Mutating a minibinder against TusD from Buchnera aphidicola

The binder covered a largely hydrophobic surface of the sulfurtransferase complex subunit TusD, formed by a helix and neighboring strands and bordered by charged side chains. It was a 77-residue minibinder that met this surface with its own strands and its second helix. The structures and effects described here are model predictions, plausible but never checked by experiment.

Target sequence: MIYTIIVMGSIYGTENAISAFLFSSFLLKIRKNNINNIFFYCDGVLNGNKMFYIAKDEHNLIDSWYYLSKEFSINLNICSSAAYRRGVIDDDMALDLGFLHGNLHSAFKLTGLGTLVKSIFSSDRVVQF

Starting binder: MTLEEARRAGYTVDEIDLESGDDELRLALVTDKDGNRSLYYVDKNDDGRPKLAYRLSMSEAVAKLQEFAEAVMESSQ

This is the structural model for those sequences.
């Protein structure tokens, strides 16, 4: 069974992002369930901001996403229009705005909503957090 | 056709309900017995039951998702 996961909650202020991570981790470790795409949408794009301060004793969800992506070769796709409007930018957009570097964590890739629609068509289940 | 009627007719109907505050976008991925898939906008009929209102092309689906994202942004204060 192939899943598309939509993450609409930020890393702070809600439990949506941690719930999405735990669910995704569970699906992948069972081997019978695959994830086609983890798509960060609306406020969920803030999961890709590497400039959040994480205290030493706090769970670092961004690192958790990174390690999950590396272990299972899962693309972490961020809606570019939603990201830009929330100040999450890659290096190319940063240069256009007069900055030296973007704040997008390297584990995440900016993409368009067309990618989400295509992922939905190739999935058996779509789950939103 | 309601989602329930479609299921009784033998279609697989997978609901996609995106919610943030008062904003909602309801879609359905409908699969026939041959595996052909179509994406629908979901609305309610007069008695409040969800129905397959109209089929979405790729570009219409992108537009609906963009419109929902913009509505969510405008509702954030």
């Amino acid at each position: 069974m192939i899943y598309t996961i939509i993450v609409m909650g930020s890393i702070y202020g809600t439990e949506n992002a941690i719930s999405a991570f735990l669910f995704s981790s569970f699906l992948l470790k069972i081997r019978k369930n695959n994830i086609n795409n983890i798509f960060f949408y609306c406020d969920g794009v803030l999961n890709g901001n590497k400039m959040f301060y994480i205290a030493k004793d706090e769970h670092n969800l961004i690192d958790s996403w990174y390690y999950l992506s590396k272990e299972f070769s899962i693309n972490l796709n961020i809606c570019s229009s939603a990201a830009y409007r929330r100040g999450v930018i890659d290096d190319d957009m940063a240069l256009d705005l007069g900055f030296l570097h973007g704040n997008l964590h390297s584990a995440f890739k900016l993409t368009g909503l067309g990618t989400l629609v295509k992922s939905i068509f190739s999935s058996d289940r779509v789950v939103q957090f | 056709m309601t989602l329930e009627e479609a299921r009784r007719a033998g279609y697989t109907v997978d609901e996609i309900d995106l919610e943030s505050g008062d904003d909602e976008l309801r879609l359905a991925l409908v699969t026939d017995k041959d595996g052909n898939r179509s994406l629908y906008y979901v609305d309610k009929n007069d008695d409040g039951r969800p129905k397959l209102a109209y089929r979405l092309s790729m570009s219409e689906a992108v537009a609906k998702l963009q419109e929902f994202a913009e509505a969510v942004m405008e509702s954030s204060q």

The first mutant combined D14S and R37K in the binder's strands. D14 had only grazed target D124, while R37 lay against target F121, hydrogen bonded to the backbone of F121 and S123, and formed a salt bridge with D124. With both mutations, predicted binding appeared enhanced. S14 rested against target R125 and hydrogen bonded to the V126 backbone, and K37 kept the S123 bond and the salt bridge. Removing an acid near D124 may have helped, though neither mutation was tested alone. Both were carried forward in the best design so far.

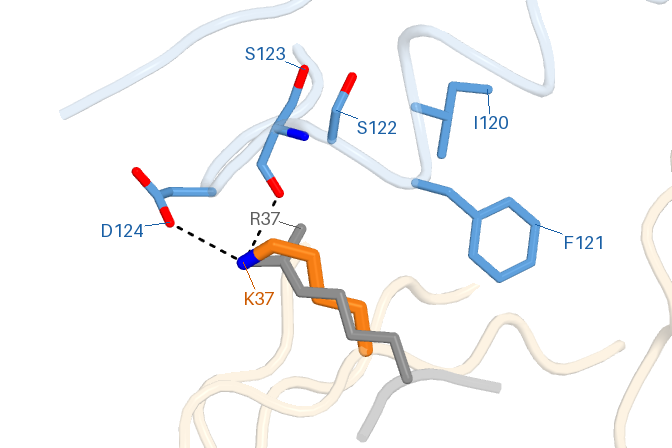
R37K beside target F121, S123 and D124, with the old side chain gray, the new one orange and target residues blue. Here and below, any dashes link polar atoms that lie close in one sampled model; a bond that most other predictions lack is treated as absent in the text.

Next came L18Y and F68I. L18, in the first strand, touched target M8 and Q128, and F68, in the second helix, touched target M8, Y41 and C42. When these were introduced, binding was predicted to weaken sharply. No reliable bound arrangement emerged. Both residues had leaned on M8, so reshaping them together may have spoiled a shared patch.

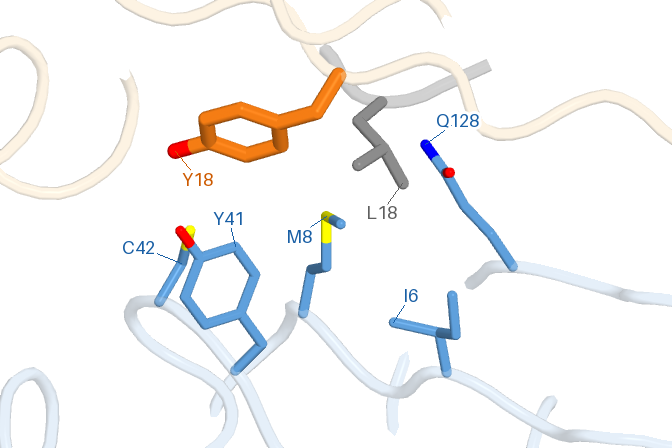
L18Y with target M8, Y41 and Q128.

S76Q changed a residue near the end of the second helix that had no lasting target contact. The predicted effect was essentially neutral. Q76 hydrogen bonded to target D43, but an exposed bond that competes with water is probably worth little, and serine stayed.

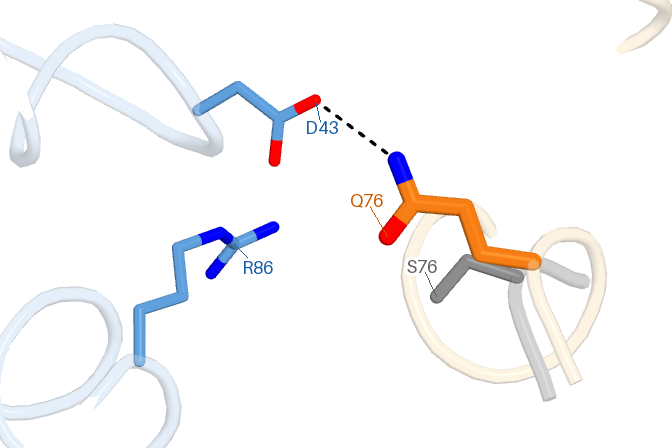
S76Q near target D43 and R86.

M58L and M73R both altered the second helix, where M58 lay against target V117, K118 and F121, and M73 against target R85. In their presence, modelled binding appeared diminished. L58 retained only K118, R73 brought a positive charge close to R85, and binder S14 lost its contacts. Poorer hydrophobic coverage or charge repulsion could each be responsible.

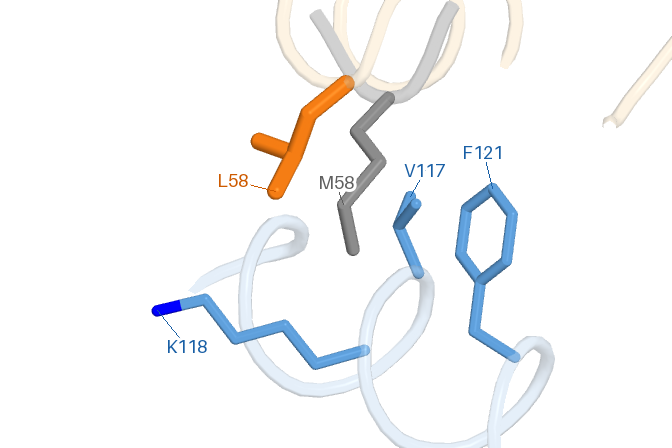
M58L with target V117, K118 and F121.

The next mutant carried A61F and E70R. A61 sat against target V117, and E70 formed a salt bridge with target R85. With this pair, binding was expected to weaken greatly. The model could not place the binder with confidence. A phenyl ring may not fit where alanine did, and arginine would turn an attraction to R85 into repulsion.

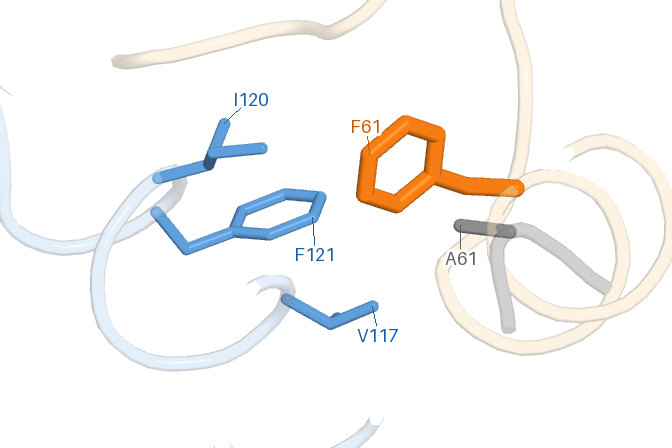
A61F with target V117, I120 and F121.

S14T came with D23V. S14 touched target R125 and bonded to the V126 backbone, whereas D23 made no regular target contact. The computed verdict was little change. T14 bonded to the target's D124 backbone instead, and V23 stayed out of the interface. One backbone bond seemingly stood in for another, and neither mutation was kept.

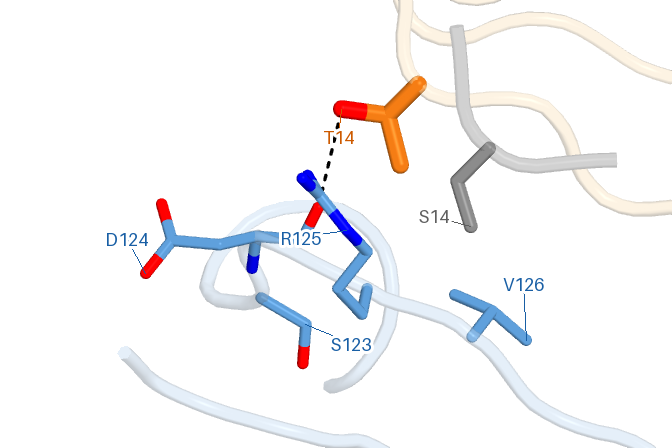
S14T along target D124, R125 and V126.

Q66L replaced a helix residue that rested on target L113. In its presence, predicted binding appeared reduced. L66 still touched L113, while binder F68 lost target C42. The contacts did not clearly explain why a greasier side chain did worse beside a leucine.

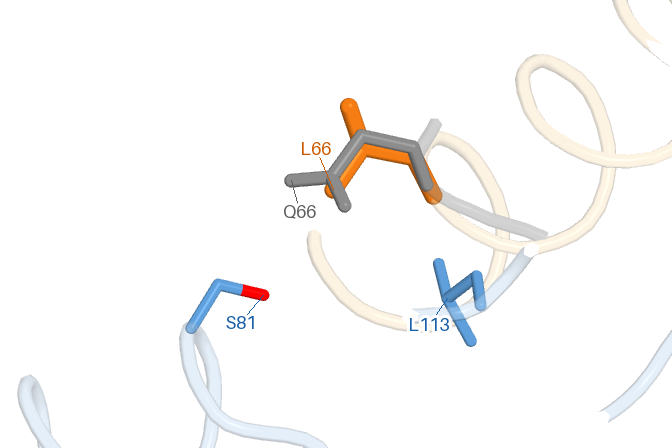
Q66L near target S81 and L113.

L18Y was then tried alone, replacing the leucine that met target M8 and Q128. Binding was predicted to weaken markedly. Y18 reached the same partners, but binder F68 lost M8 and binder K37 lost its bond to the target's S123 backbone. The larger ring probably nudged the binder out of its fit, and it could have accounted for the earlier L18Y and F68I result by itself.

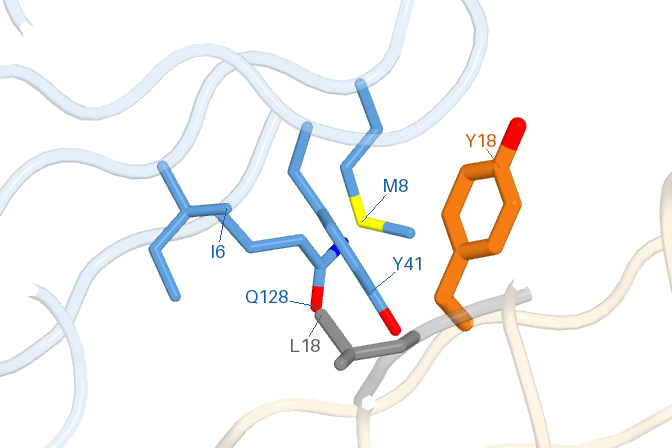
L18Y with target I6, M8, Y41 and Q128.

Another mutant paired L18Y with K37Y, changing both that leucine and the lysine that engaged target S123 and D124. The prediction was strongly unfavorable. No dependable complex was found. Tyrosine cannot form the salt bridge, but L18Y was so costly alone that the share due to K37Y remained unknown.

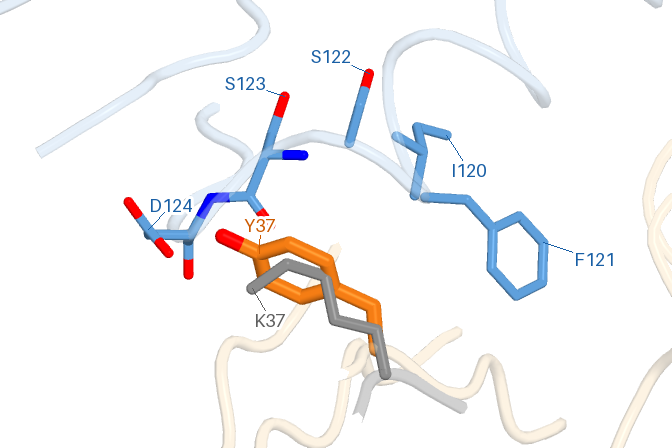
K37Y near target F121, S123 and D124, with the variant laid onto the earlier design's pose.

E19R and A61V followed. E19 only brushed target M8, and A61 contacted target V117. With these mutations, computed binding appeared diminished. R19 skimmed target M8 and Q128, and V61 still met V117. The contacts offered no clear cause, although valine is bulkier than alanine and less comfortable in a helix.

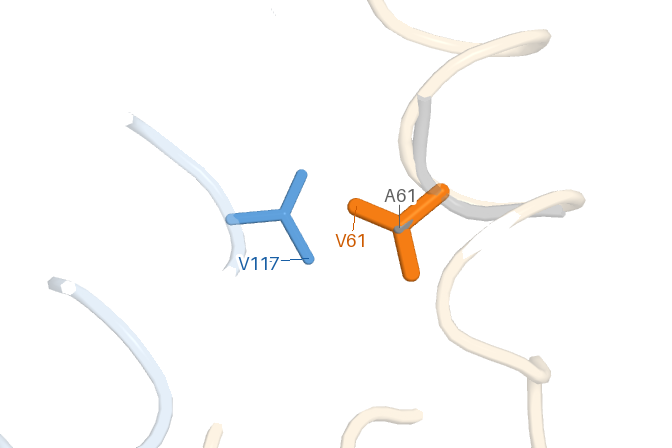
A61V against target V117.

L29F and L56D altered a second-strand residue touching target I120 and a loop residue at the fringe of target F121. Once they were introduced, binding was expected to fall steeply. The binder's position became uncertain. The ring may have crowded I120, or the aspartate may have put a charge in greasy surroundings.

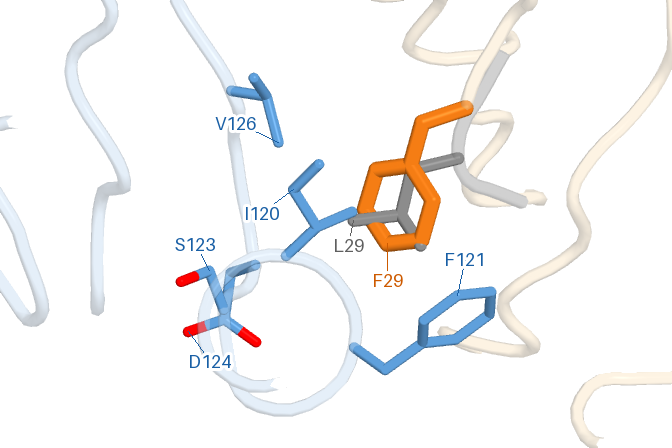
L29F with target I120, F121 and V126.

E70Q and S76E changed the glutamate paired with target R85 and the serine that had no regular partner. The modelled effect was unfavorable. Q70 lost steady contact with the target, while E76 formed a salt bridge with target R86 but sat near the like charge of target D43. The new bridge apparently did not make up for that repulsion and the lost one.

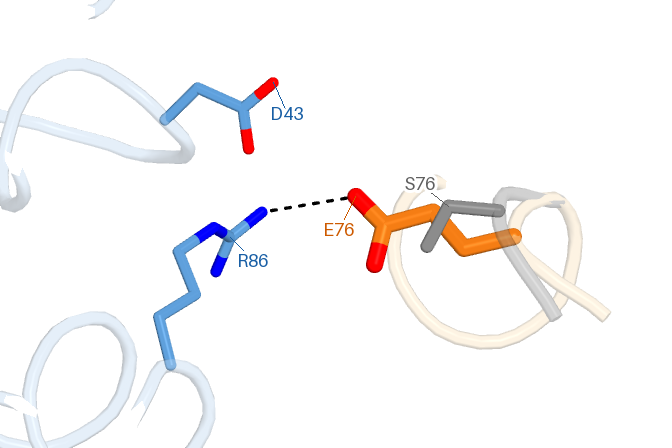
S76E with target D43 and R86.

M73W replaced the methionine lying against target R85. In its presence, predicted binding appeared enhanced. W73 contacted both R85 and R86, and target C42 now met binder V72 rather than F68. A broad indole ring suits arginines, offering surface for their aliphatic stems and possible cation-pi attraction, which likely explains the gain. M73W joined D14S and R37K in the best design so far.

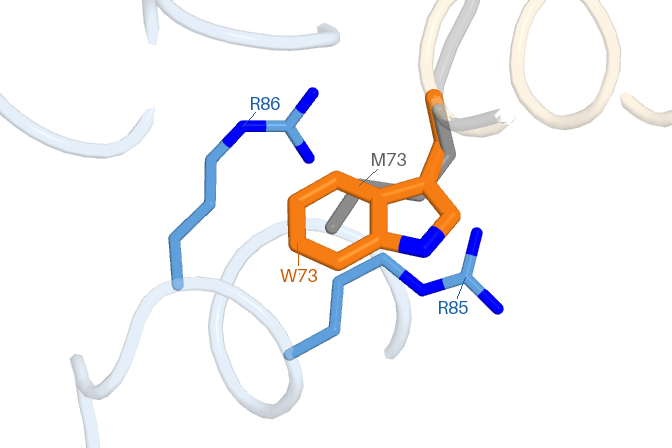
M73W with target R85 and R86.

L18I and A69I were tried on that background, where L18 touched target M8 and Q128 and A69 touched target Y41. Binding was predicted to weaken severely. No convincing placement was obtained. Isoleucine branches next to the backbone, which may have altered the fit at M8 or left too little room for Y41.

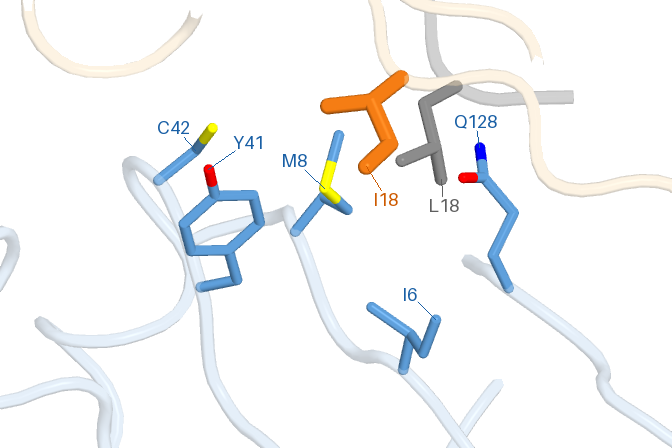
L18I with target M8, Y41 and Q128.

L39M changed a third-strand residue resting on target F121. The computed outcome was unfavorable. M39 reached target I120 as well as F121, but binder K37 lost its salt bridge with target D124, and binder S14 moved its backbone bond from target V126 to D124. The longer side chain seemed to gain contact at its neighbors' expense, so leucine stayed.

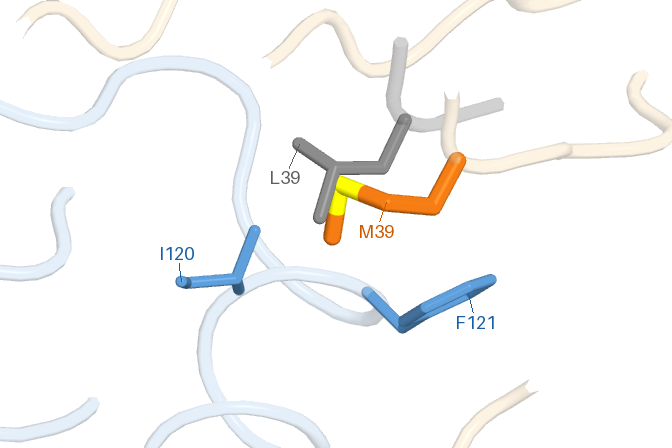
L39M with target I120 and F121.

M58Q replaced the methionine touching target V117 and F121. With it, modelled binding appeared essentially unaffected. Q58 kept both partners, suggesting that a long, flexible side chain mattered more here than a strictly nonpolar one. The mutation was not kept.

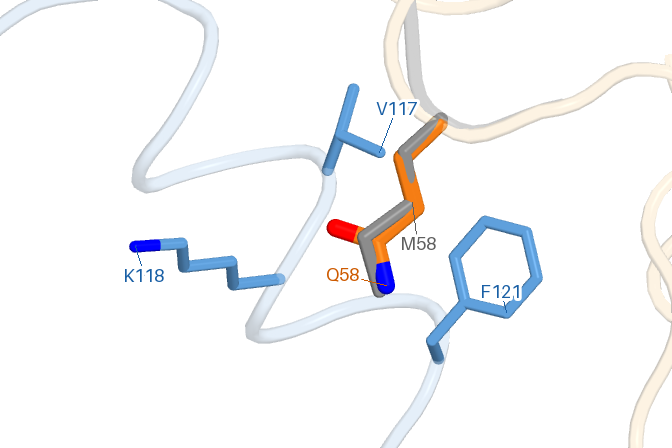
M58Q with target V117, K118 and F121.

The best design overall carried D14S, R37K and M73W, and was predicted to bind far better than the starting binder, with a confidently modelled interface.

Final binder: MTLEEARRAGYTVSEIDLESGDDELRLALVTDKDGNKSLYYVDKNDDGRPKLAYRLSMSEAVAKLQEFAEAVWESSQ

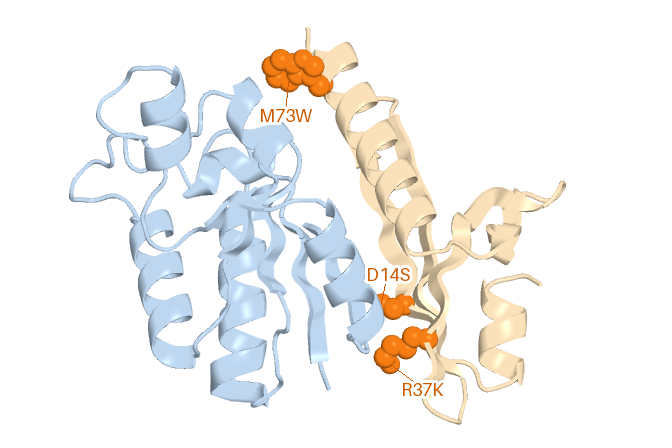
The final complex, with the target pale blue, the binder pale orange and side chains that differ from the start as orange spheres.

For this target, the predictions favored a snug hydrophobic center. Binder L18 and F68 covered target M8, binder I16, L29 and L39 covered target I120 and F121, and binder V62 and L65 met target L113. Leucine was preferred to tyrosine at binder position 18 and to methionine at 39, glutamine to leucine at 66, and either methionine or glutamine served at 58. The alanines at 61 and 69 looked best left small, though they were only changed alongside other mutations.

Around the rim, the predictions favored a small hydroxyl side chain at binder position 14 for bonding to the target backbone, lysine at 37 facing target D124, glutamate at 70 facing target R85, and tryptophan at 73 across target R85 and R86. The things to avoid appeared to be extra bulk in the center and, less certainly, positive charge near R85 or negative charge near target D43.